A leucine on one helix of the large ribosomal subunit protein bL17 lay at the center of the site addressed by a 64-residue helical minibinder. Around it, this bacterial target presented a surface rich in arginine. Every structure and effect on binding described here came from computation rather than experiment.

Target sequence: MRHRLGNRKLSKPTDQRLALLRSIVRSLFINGKVEVTLTRAKEAKKMAERLIAFTKKNDLNARRKVAKVLPDRQVITQIFKTFPERFEGRAGGFTRITKTGTRVGDAAPMALLELV

Starting binder: MRHPFLKSLSLEQLERLHAAGLAVWEEIMEGPPTEENKRRQEAVDSLGMDLNAEMAEKRREQAQ

This is the structural model for those sequences.
Amino acid sequence: MRHRLGNRKLSKPTDQRLALLRSIVRSLFINGKVEVTLTRAKEAKKMAERLIAFTKKNDLNARRKVAKVLPDRQVITQIFKTFPERFEGRAGGFTRITKTGTRVGDAAPMALLELV
Amino acid sequence: MRHPFLKSLSLEQLERLHAAGLAVWEEIMEGPPTEENKRRQEAVDSLGMDLNAEMAEKRREQAQ
């Protein structure tokens, strides 16, 4: 146990948030785009661009680090095959966010997160 | 020191071994999702950590 604060394992919002972000990034990489709330798009963009930068490195540690975040062998294989060429010559700005309006139920600001 | 064999190699030899590891990684990832391939992936991951550590050490020595 890394640390104990007198509490048992809790259902933590951070664990659920990370799982949601990883799912968004997985969908972005599979489909090239994903529509989510603006807040989630901004968070997912940070994670996605870090992973894309790793796909451009030609070393085993980069592959290991991406696999820890996205343990989906098909997605991993495809992004290491295709992203180096797709993003050749770019040092950043691998994704963009476009505002798409508001969600009907709660009027949440929505955005399209997509690979450039 | 994790691996006396790796420590005995030159940076150029370590870089060749690392390139071979990348090729093996690709074969493992394109293969079937068996428990054996999962163990192979873990082994290649471990090799990568050892190689990167030793190559970083050798590069520091050469940068002086």
């Amino acid at each position: 146990m890394r640390h104990r604060l007198g509490n048992r394992k809790l259902s933590k919002p951070t664990d659920q948030r990370l799982a949601l972000l990883r799912s968004i990034v997985r969908s972005l990489f599979i489909n090239g785009k994903v529509e989510v709330t603006l807040t989630r798009a901004k968070e997912a963009k940070k994670m996605a661009e870090r992973l894309i930068a790793f796909t451009k490195k030609n070393d085993l540690n980069a592959r290991r680090k991406v696999a820890k975040v996205l343990p989906d062998r098909q997605v991993i294989t495809q992004i290491f095959k295709t992203f180096p060429e797709r993003f050749e010559g770019r040092a950043g700005g691998f994704t963009r966010i476009t505002k798409t309006g508001t969600r009907v139920g709660d009027a949440a600001p929505m955005a399209l997160l997509e690979l450039v | 020191m994790r691996h006396p064999f790796l420590k005995s190699l030159s940076l150029e030899q370590l870089e060749r071994l690392h390139a071979a590891g990348l090729a093996v990684w690709e074969e493992i990832m394109e293969g079937p999702p068996t428990e054996e391939n999962k163990r192979r992936q873990e082994a290649v991951d471990s090799l990568g950590m050892d190689l990167n550590a030793e190559m970083a050490e050798k590069r520091r020595e050469q940068a002086q």

That leucine, Leu60, met His18, Leu22 and Trp25 on the binder's second helix. Farther along, binder residues Ile28, Met29 and Glu30 reached the target's Arg73 and Lys81, while the third helix lay against the target's Asn61 and Arg64. Each mutant was made from the best binder so far, called the parent sequence.

## Mutant 1

The first substitutions were glutamate 26 to phenylalanine, glutamate 30 to glutamine, valine 44 to alanine and asparagine 52 to serine. Glu30 had formed a salt bridge with target Lys81, and Asn52 had rested against target Asn61. Predicted recognition of the target was far poorer, and no reliable complex emerged. Removing two negative charges beside a basic surface may have contributed.

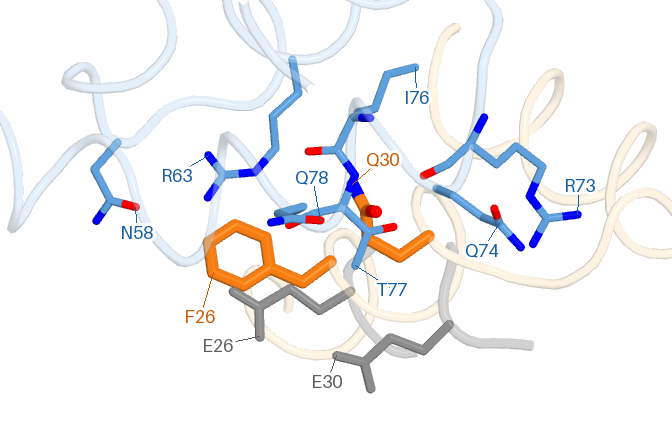
Glutamate 26 to phenylalanine and glutamate 30 to glutamine are overlaid on the parent pose near target Arg63 and Thr77, with old side chains gray, new ones orange and target residues blue. The close-ups each come from a single predicted structure, whose polar contacts are dashed; the text goes by what most predictions agree on, which may be fewer bonds.

## Mutant 2

This mutant combined tryptophan 25 to tyrosine, methionine 29 to arginine, valine 44 to alanine and glycine 48 to asparagine. Trp25 had contacted target Leu60, Arg63, Ile76 and Phe80, and Met29 target Arg73 and Ile76. The binder showed a large loss in predicted affinity. Its placement was uncertain, but a smaller ring and a positive charge beside Arg73 were plausible liabilities.

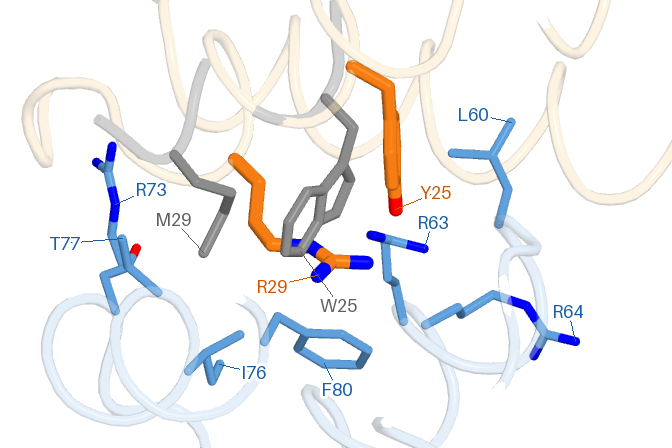
Tryptophan 25 to tyrosine and methionine 29 to arginine are overlaid near target Leu60, Arg73 and Ile76.

## Mutant 3

Next came proline 33 to glycine, glutamate 36 to arginine, asparagine 52 to histidine and glutamate 57 to arginine. Only Asn52 had made substantial contact, with target Asn61. The mutant was predicted to be a stronger binder and became the parent sequence. His52 kept that contact, and the binder's unchanged Glu26 gained a salt bridge to target Arg63. That pairing may have helped, although no single substitution could be credited.

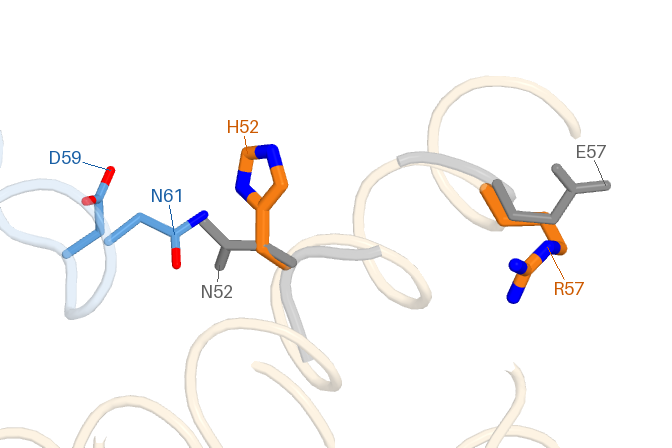
Asparagine 52 to histidine and glutamate 57 to arginine appear with target Asp59 and Asn61.

## Mutant 4

Glycine 21 to alanine accompanied leucine 22 to asparagine, methionine 29 to valine and histidine 52 to asparagine. Leu22 had nestled among target Asn58, Asp59, Leu60 and Arg63, and Met29 against Arg73 and Ile76. In the model, the set seemed to disfavor complex formation strongly. No dependable pose remained; lost nonpolar surface at positions 22 and 29 was one possible cause.

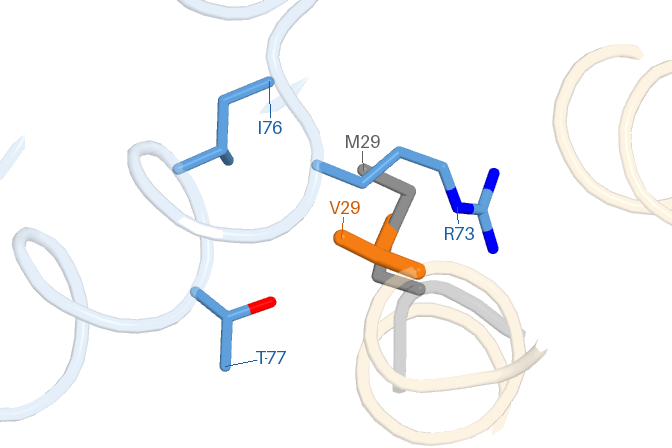
Methionine 29 to valine is overlaid near target Arg73, Ile76 and Thr77.

## Mutant 5

Histidine 18 to leucine was tried alone. His18 had touched target Asp59 and Leu60 and hydrogen-bonded to the latter's backbone. The predicted effect on binding was strongly unfavorable. Leucine's shape may have fitted poorly here, but without a credible complex the cause stayed unresolved.

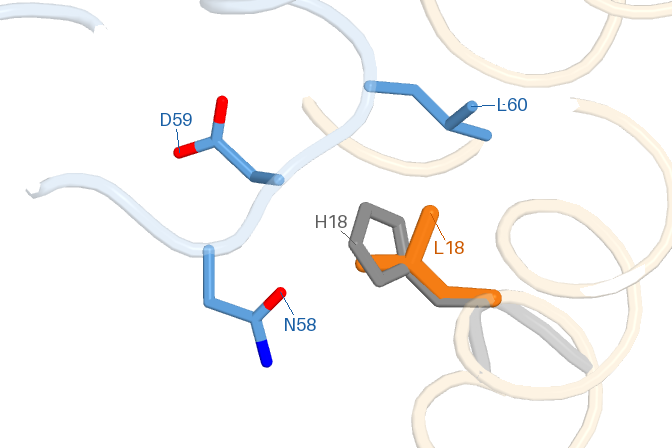
Histidine 18 to leucine is overlaid near target Asn58, Asp59 and Leu60.

## Mutant 6

Histidine 18 to methionine, beside target Leu60, was paired with glutamate 30 to tryptophan, at the salt bridge to target Lys81. The computed outcome was sharply negative for binding, with no settled pose. Tryptophan could not supply an ion pair, although either substitution might have been responsible.

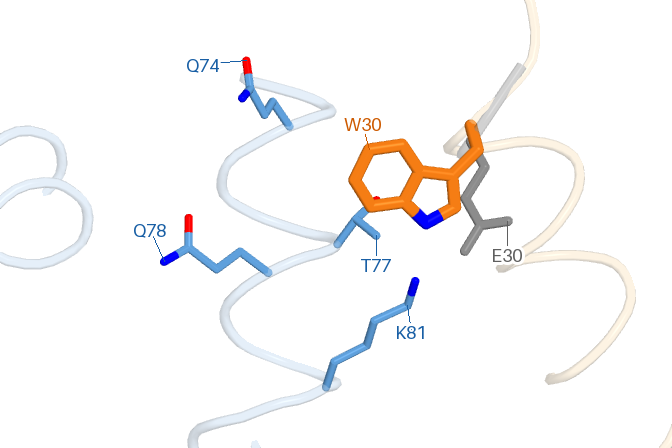
Glutamate 30 to tryptophan is overlaid near target Thr77 and Lys81.

## Mutant 7

Leucine 22 to aspartate and glutamate 30 to leucine altered partners of target Leu60 and Lys81, respectively. Predicted recognition was much poorer, and the binder could not be placed reliably. The exchange probably mismatched both sites, offering a charge to a leucine and a hydrocarbon to a lysine.

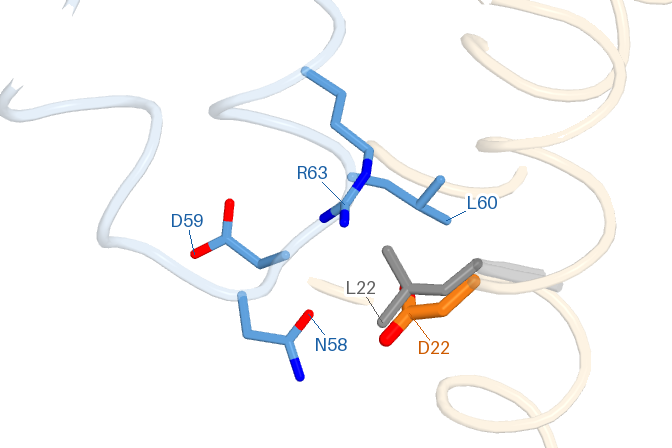
Leucine 22 to aspartate is overlaid near target Asp59, Leu60 and Arg63.

## Mutant 8

Glycine 48 to glutamate changed a third-helix residue that had only grazed target Leu60. Expected affinity fell far below that of the parent sequence. No trustworthy pose resulted, but glycine's lack of a side chain may have let the helix approach closely. Repulsion from target Asp59 was also possible.

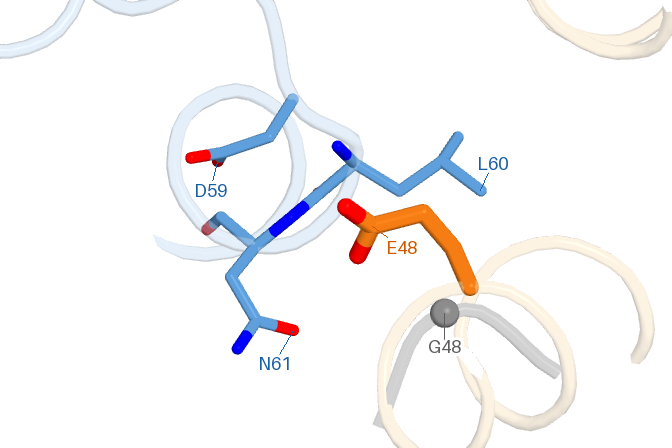
Glycine 48 to glutamate is overlaid near target Asp59, Leu60 and Asn61.

## Mutant 9

The substitutions were histidine 18 to methionine, glycine 33 to glutamine, valine 44 to tyrosine and histidine 52 to leucine. His18 and Val44 had contacted target Leu60, and His52 target Asn61. The mutant was modelled as a far weaker binder, with no clear docking position. Crowding around Leu60 was conceivable, but the effects could not be separated.

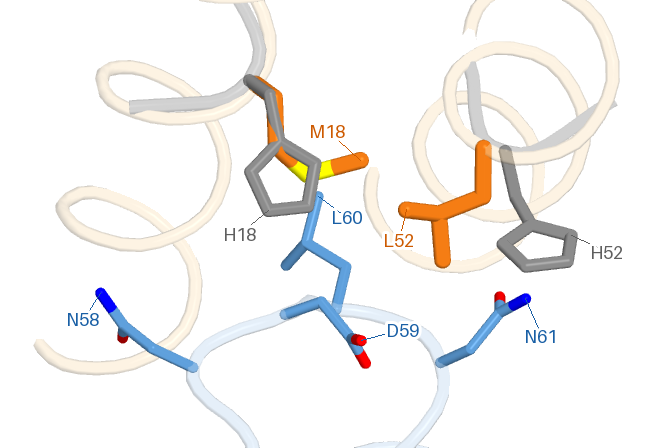
Histidine 18 to methionine and histidine 52 to leucine are overlaid near target Leu60 and Asn61.

## Mutant 10

Leucine 22 to isoleucine joined glutamate 30 to leucine, aspartate 45 to threonine and leucine 51 to valine. The first three positions had engaged target Leu60, Lys81 and Arg64, respectively. The prediction strongly disfavored complex formation and left the contacts uncertain. Losing two acidic partners of basic residues may have mattered.

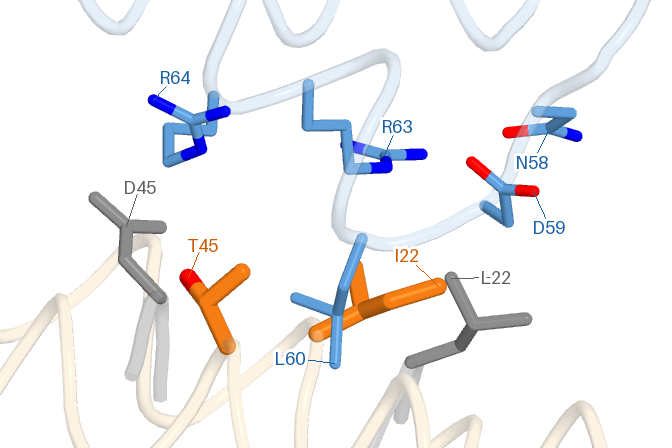
Leucine 22 to isoleucine and aspartate 45 to threonine appear with target Leu60, Arg63 and Arg64.

## Mutant 11

Leucine 22 to arginine and tryptophan 25 to glutamate replaced two residues lying against target Leu60 and Arg63. The computed verdict on binding was highly unfavorable, and no convincing complex formed. Charged side chains, being costly to bury, probably could not replace this hydrophobic center.

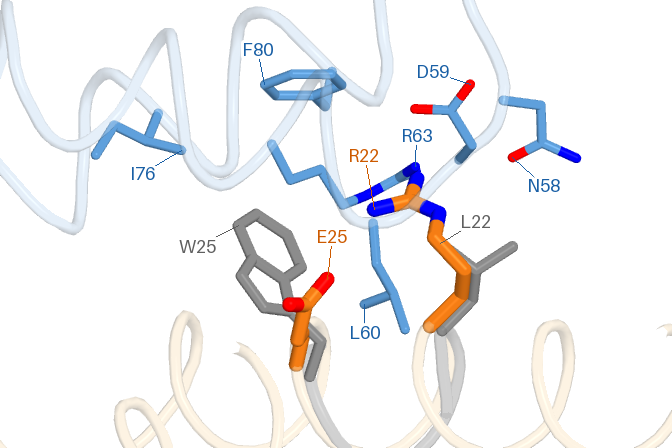
Leucine 22 to arginine and tryptophan 25 to glutamate are overlaid near target Leu60, Arg63 and Ile76.

## Mutant 12

Phenylalanine 5 to tryptophan was combined with histidine 18 to valine. Phe5, in the first helix, had made no steady target contact, whereas His18 had bonded to the backbone of target Leu60. The computed outcome was positive for binding, and both substitutions entered the parent sequence.

Trp5 stayed off the interface, and Val18 only brushed target Asn58 and Leu60. However, binder His52 now hydrogen-bonded to the Leu60 backbone and contacted target Asp59, while binder Trp25 reached target Phe80. Binder Glu26 lost its salt bridge, and Val44 its packing against Leu60. The compact valine may have allowed a shift in which one histidine took over the other's role, although a contribution from Trp5 could not be excluded.

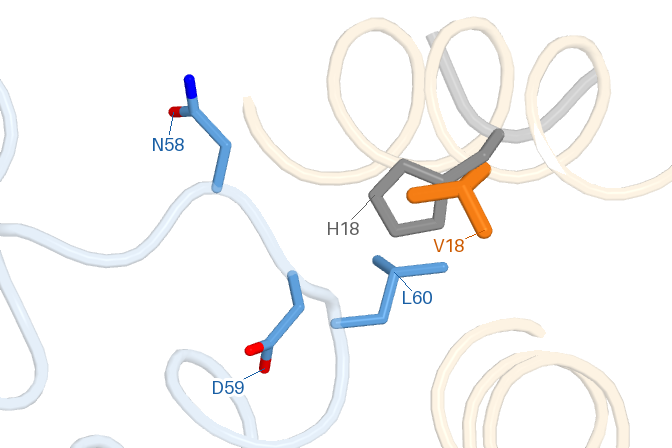
Histidine 18 to valine appears with target Asn58, Asp59 and Leu60.

## Mutant 13

Arginine 2 to lysine came with glutamine 41 to glutamate, histidine 52 to asparagine and arginine 57 to glutamate. Only His52 had been closely engaged, with target Asp59, Leu60 and Asn61. Modelled recognition was far poorer, and the pose doubtful. The shorter asparagine perhaps could not reproduce the ring's contacts.

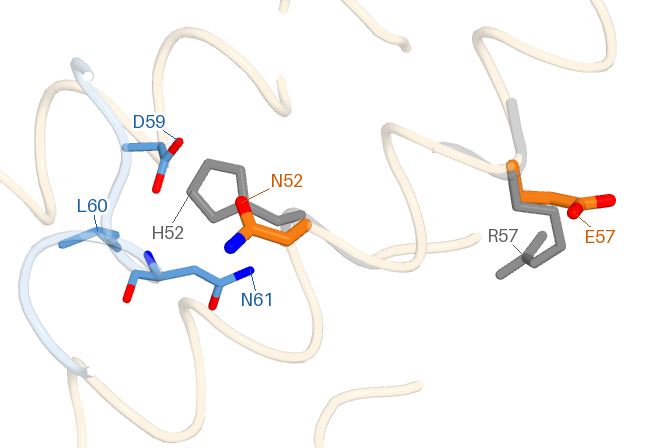
Histidine 52 to asparagine and arginine 57 to glutamate are overlaid with target Asp59, Leu60 and Asn61.

## Mutant 14

Histidine 52 to glutamate changed only the residue bonded to the backbone of target Leu60. The binder showed a steep loss in computed affinity and had no reliable pose. Glutamate ordinarily cannot donate a side-chain hydrogen bond, and target Asp59 may also have repelled it.

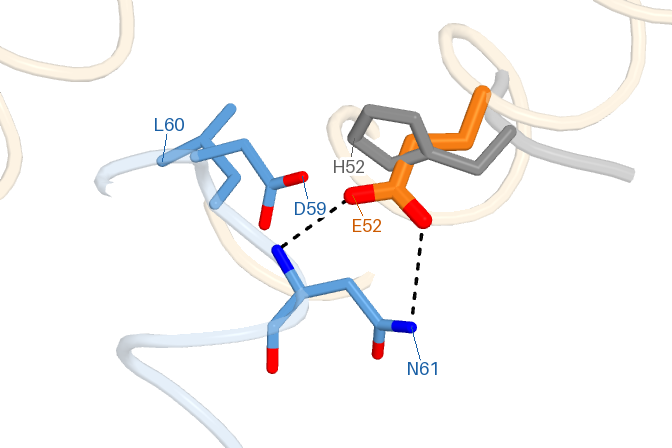
Histidine 52 to glutamate appears with target Asp59, Leu60 and Asn61.

## Mutant 15

Asparagine 37 to aspartate was paired with glycine 48 to serine. Asn37 had lightly touched target Arg73, and Gly48 target Leu60 and Asn61. The mutant was predicted to be a much weaker binder, of uncertain placement. Together with mutant 8, this suggested little room at position 48, though serine was not tested alone.

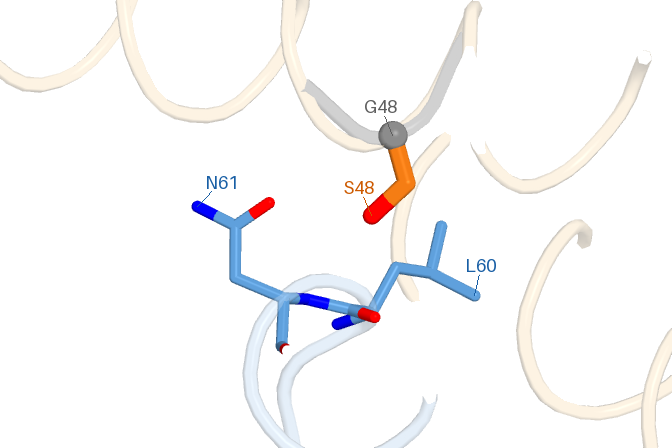
Glycine 48 to serine is overlaid near target Leu60 and Asn61.

## Mutant 16

Glycine 21 to valine added a branched side chain where the second helix had skimmed target Leu60. The substitution was predicted to disfavor complex formation strongly, and no firm pose emerged. Valine may have crowded Leu60 or disturbed the binder's own helix packing.

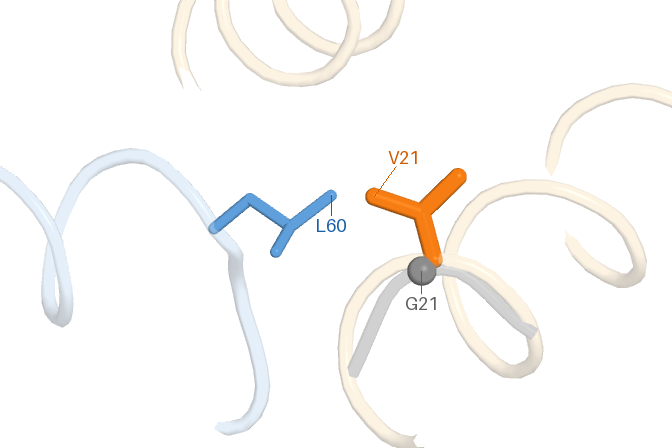
Glycine 21 to valine is overlaid near target Leu60.

## Mutant 17

Glutamate 26 to aspartate shortened a side chain that had made only glancing contact with target Lys81. The predicted effect on binding was favorable, and the substitution was kept. Asp26 formed a salt bridge with target Arg63, and binder Trp25 exchanged target Phe80 for Ala67. Because the charge was unchanged, the gain probably reflected better placement of the carboxylate.

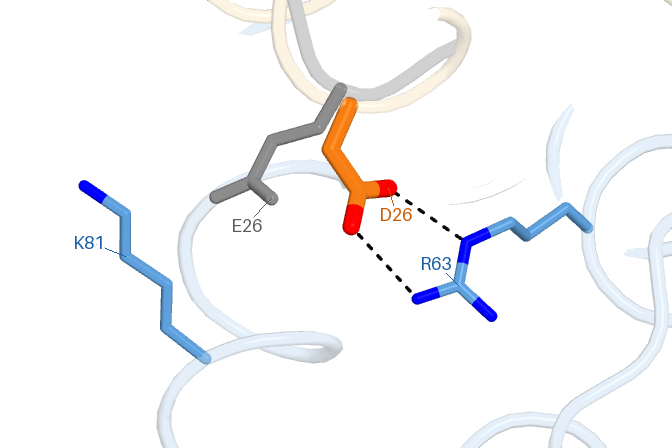
Glutamate 26 to aspartate appears with target Arg63 and Lys81.

## The resulting design

Mutant 17, which also carried the substitutions of mutants 3 and 12, was the best overall. Its interface was modelled with confidence, and its predicted binding far surpassed that of the starting design.

Final binder: MRHPWLKSLSLEQLERLVAAGLAVWDEIMEGPGTERNKRRQEAVDSLGMDLHAEMARKRREQAQ

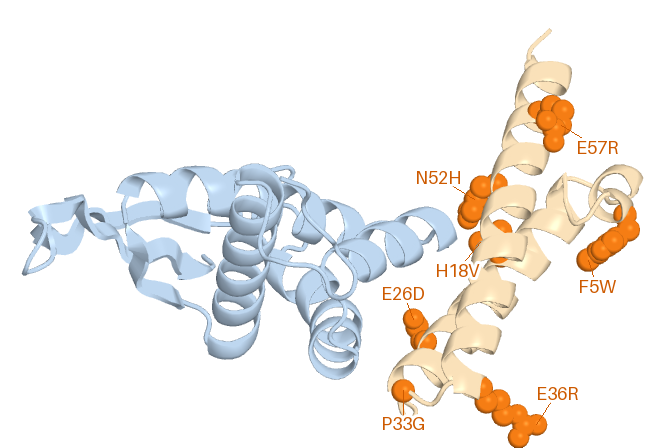
The final complex is shown with the target pale blue, the binder pale orange and side chains differing from the start as orange spheres.

The predictions favored a hydrophobic center of binder Leu22 and Trp25 against target Leu60 and Arg63, extended by Met29 against target Arg73 and Ile76. Acidic binder residues bordered it: Asp26 paired with target Arg63, Glu30 with target Lys81, and Asp45 joined Met49 against target Arg64. Hydrogen bonds secured both ends, from binder His52 to the Leu60 backbone and from the binder backbone at Ile28 and Gly31 to Arg73.

Near Leu60, the predictions preferred compact binder residues, with glycine at 21 and 48 and valine rather than leucine at 18. They argued against glutamate at 52 and, on the weaker evidence of combined substitutions, against charging the hydrophobic center or removing its acidic border.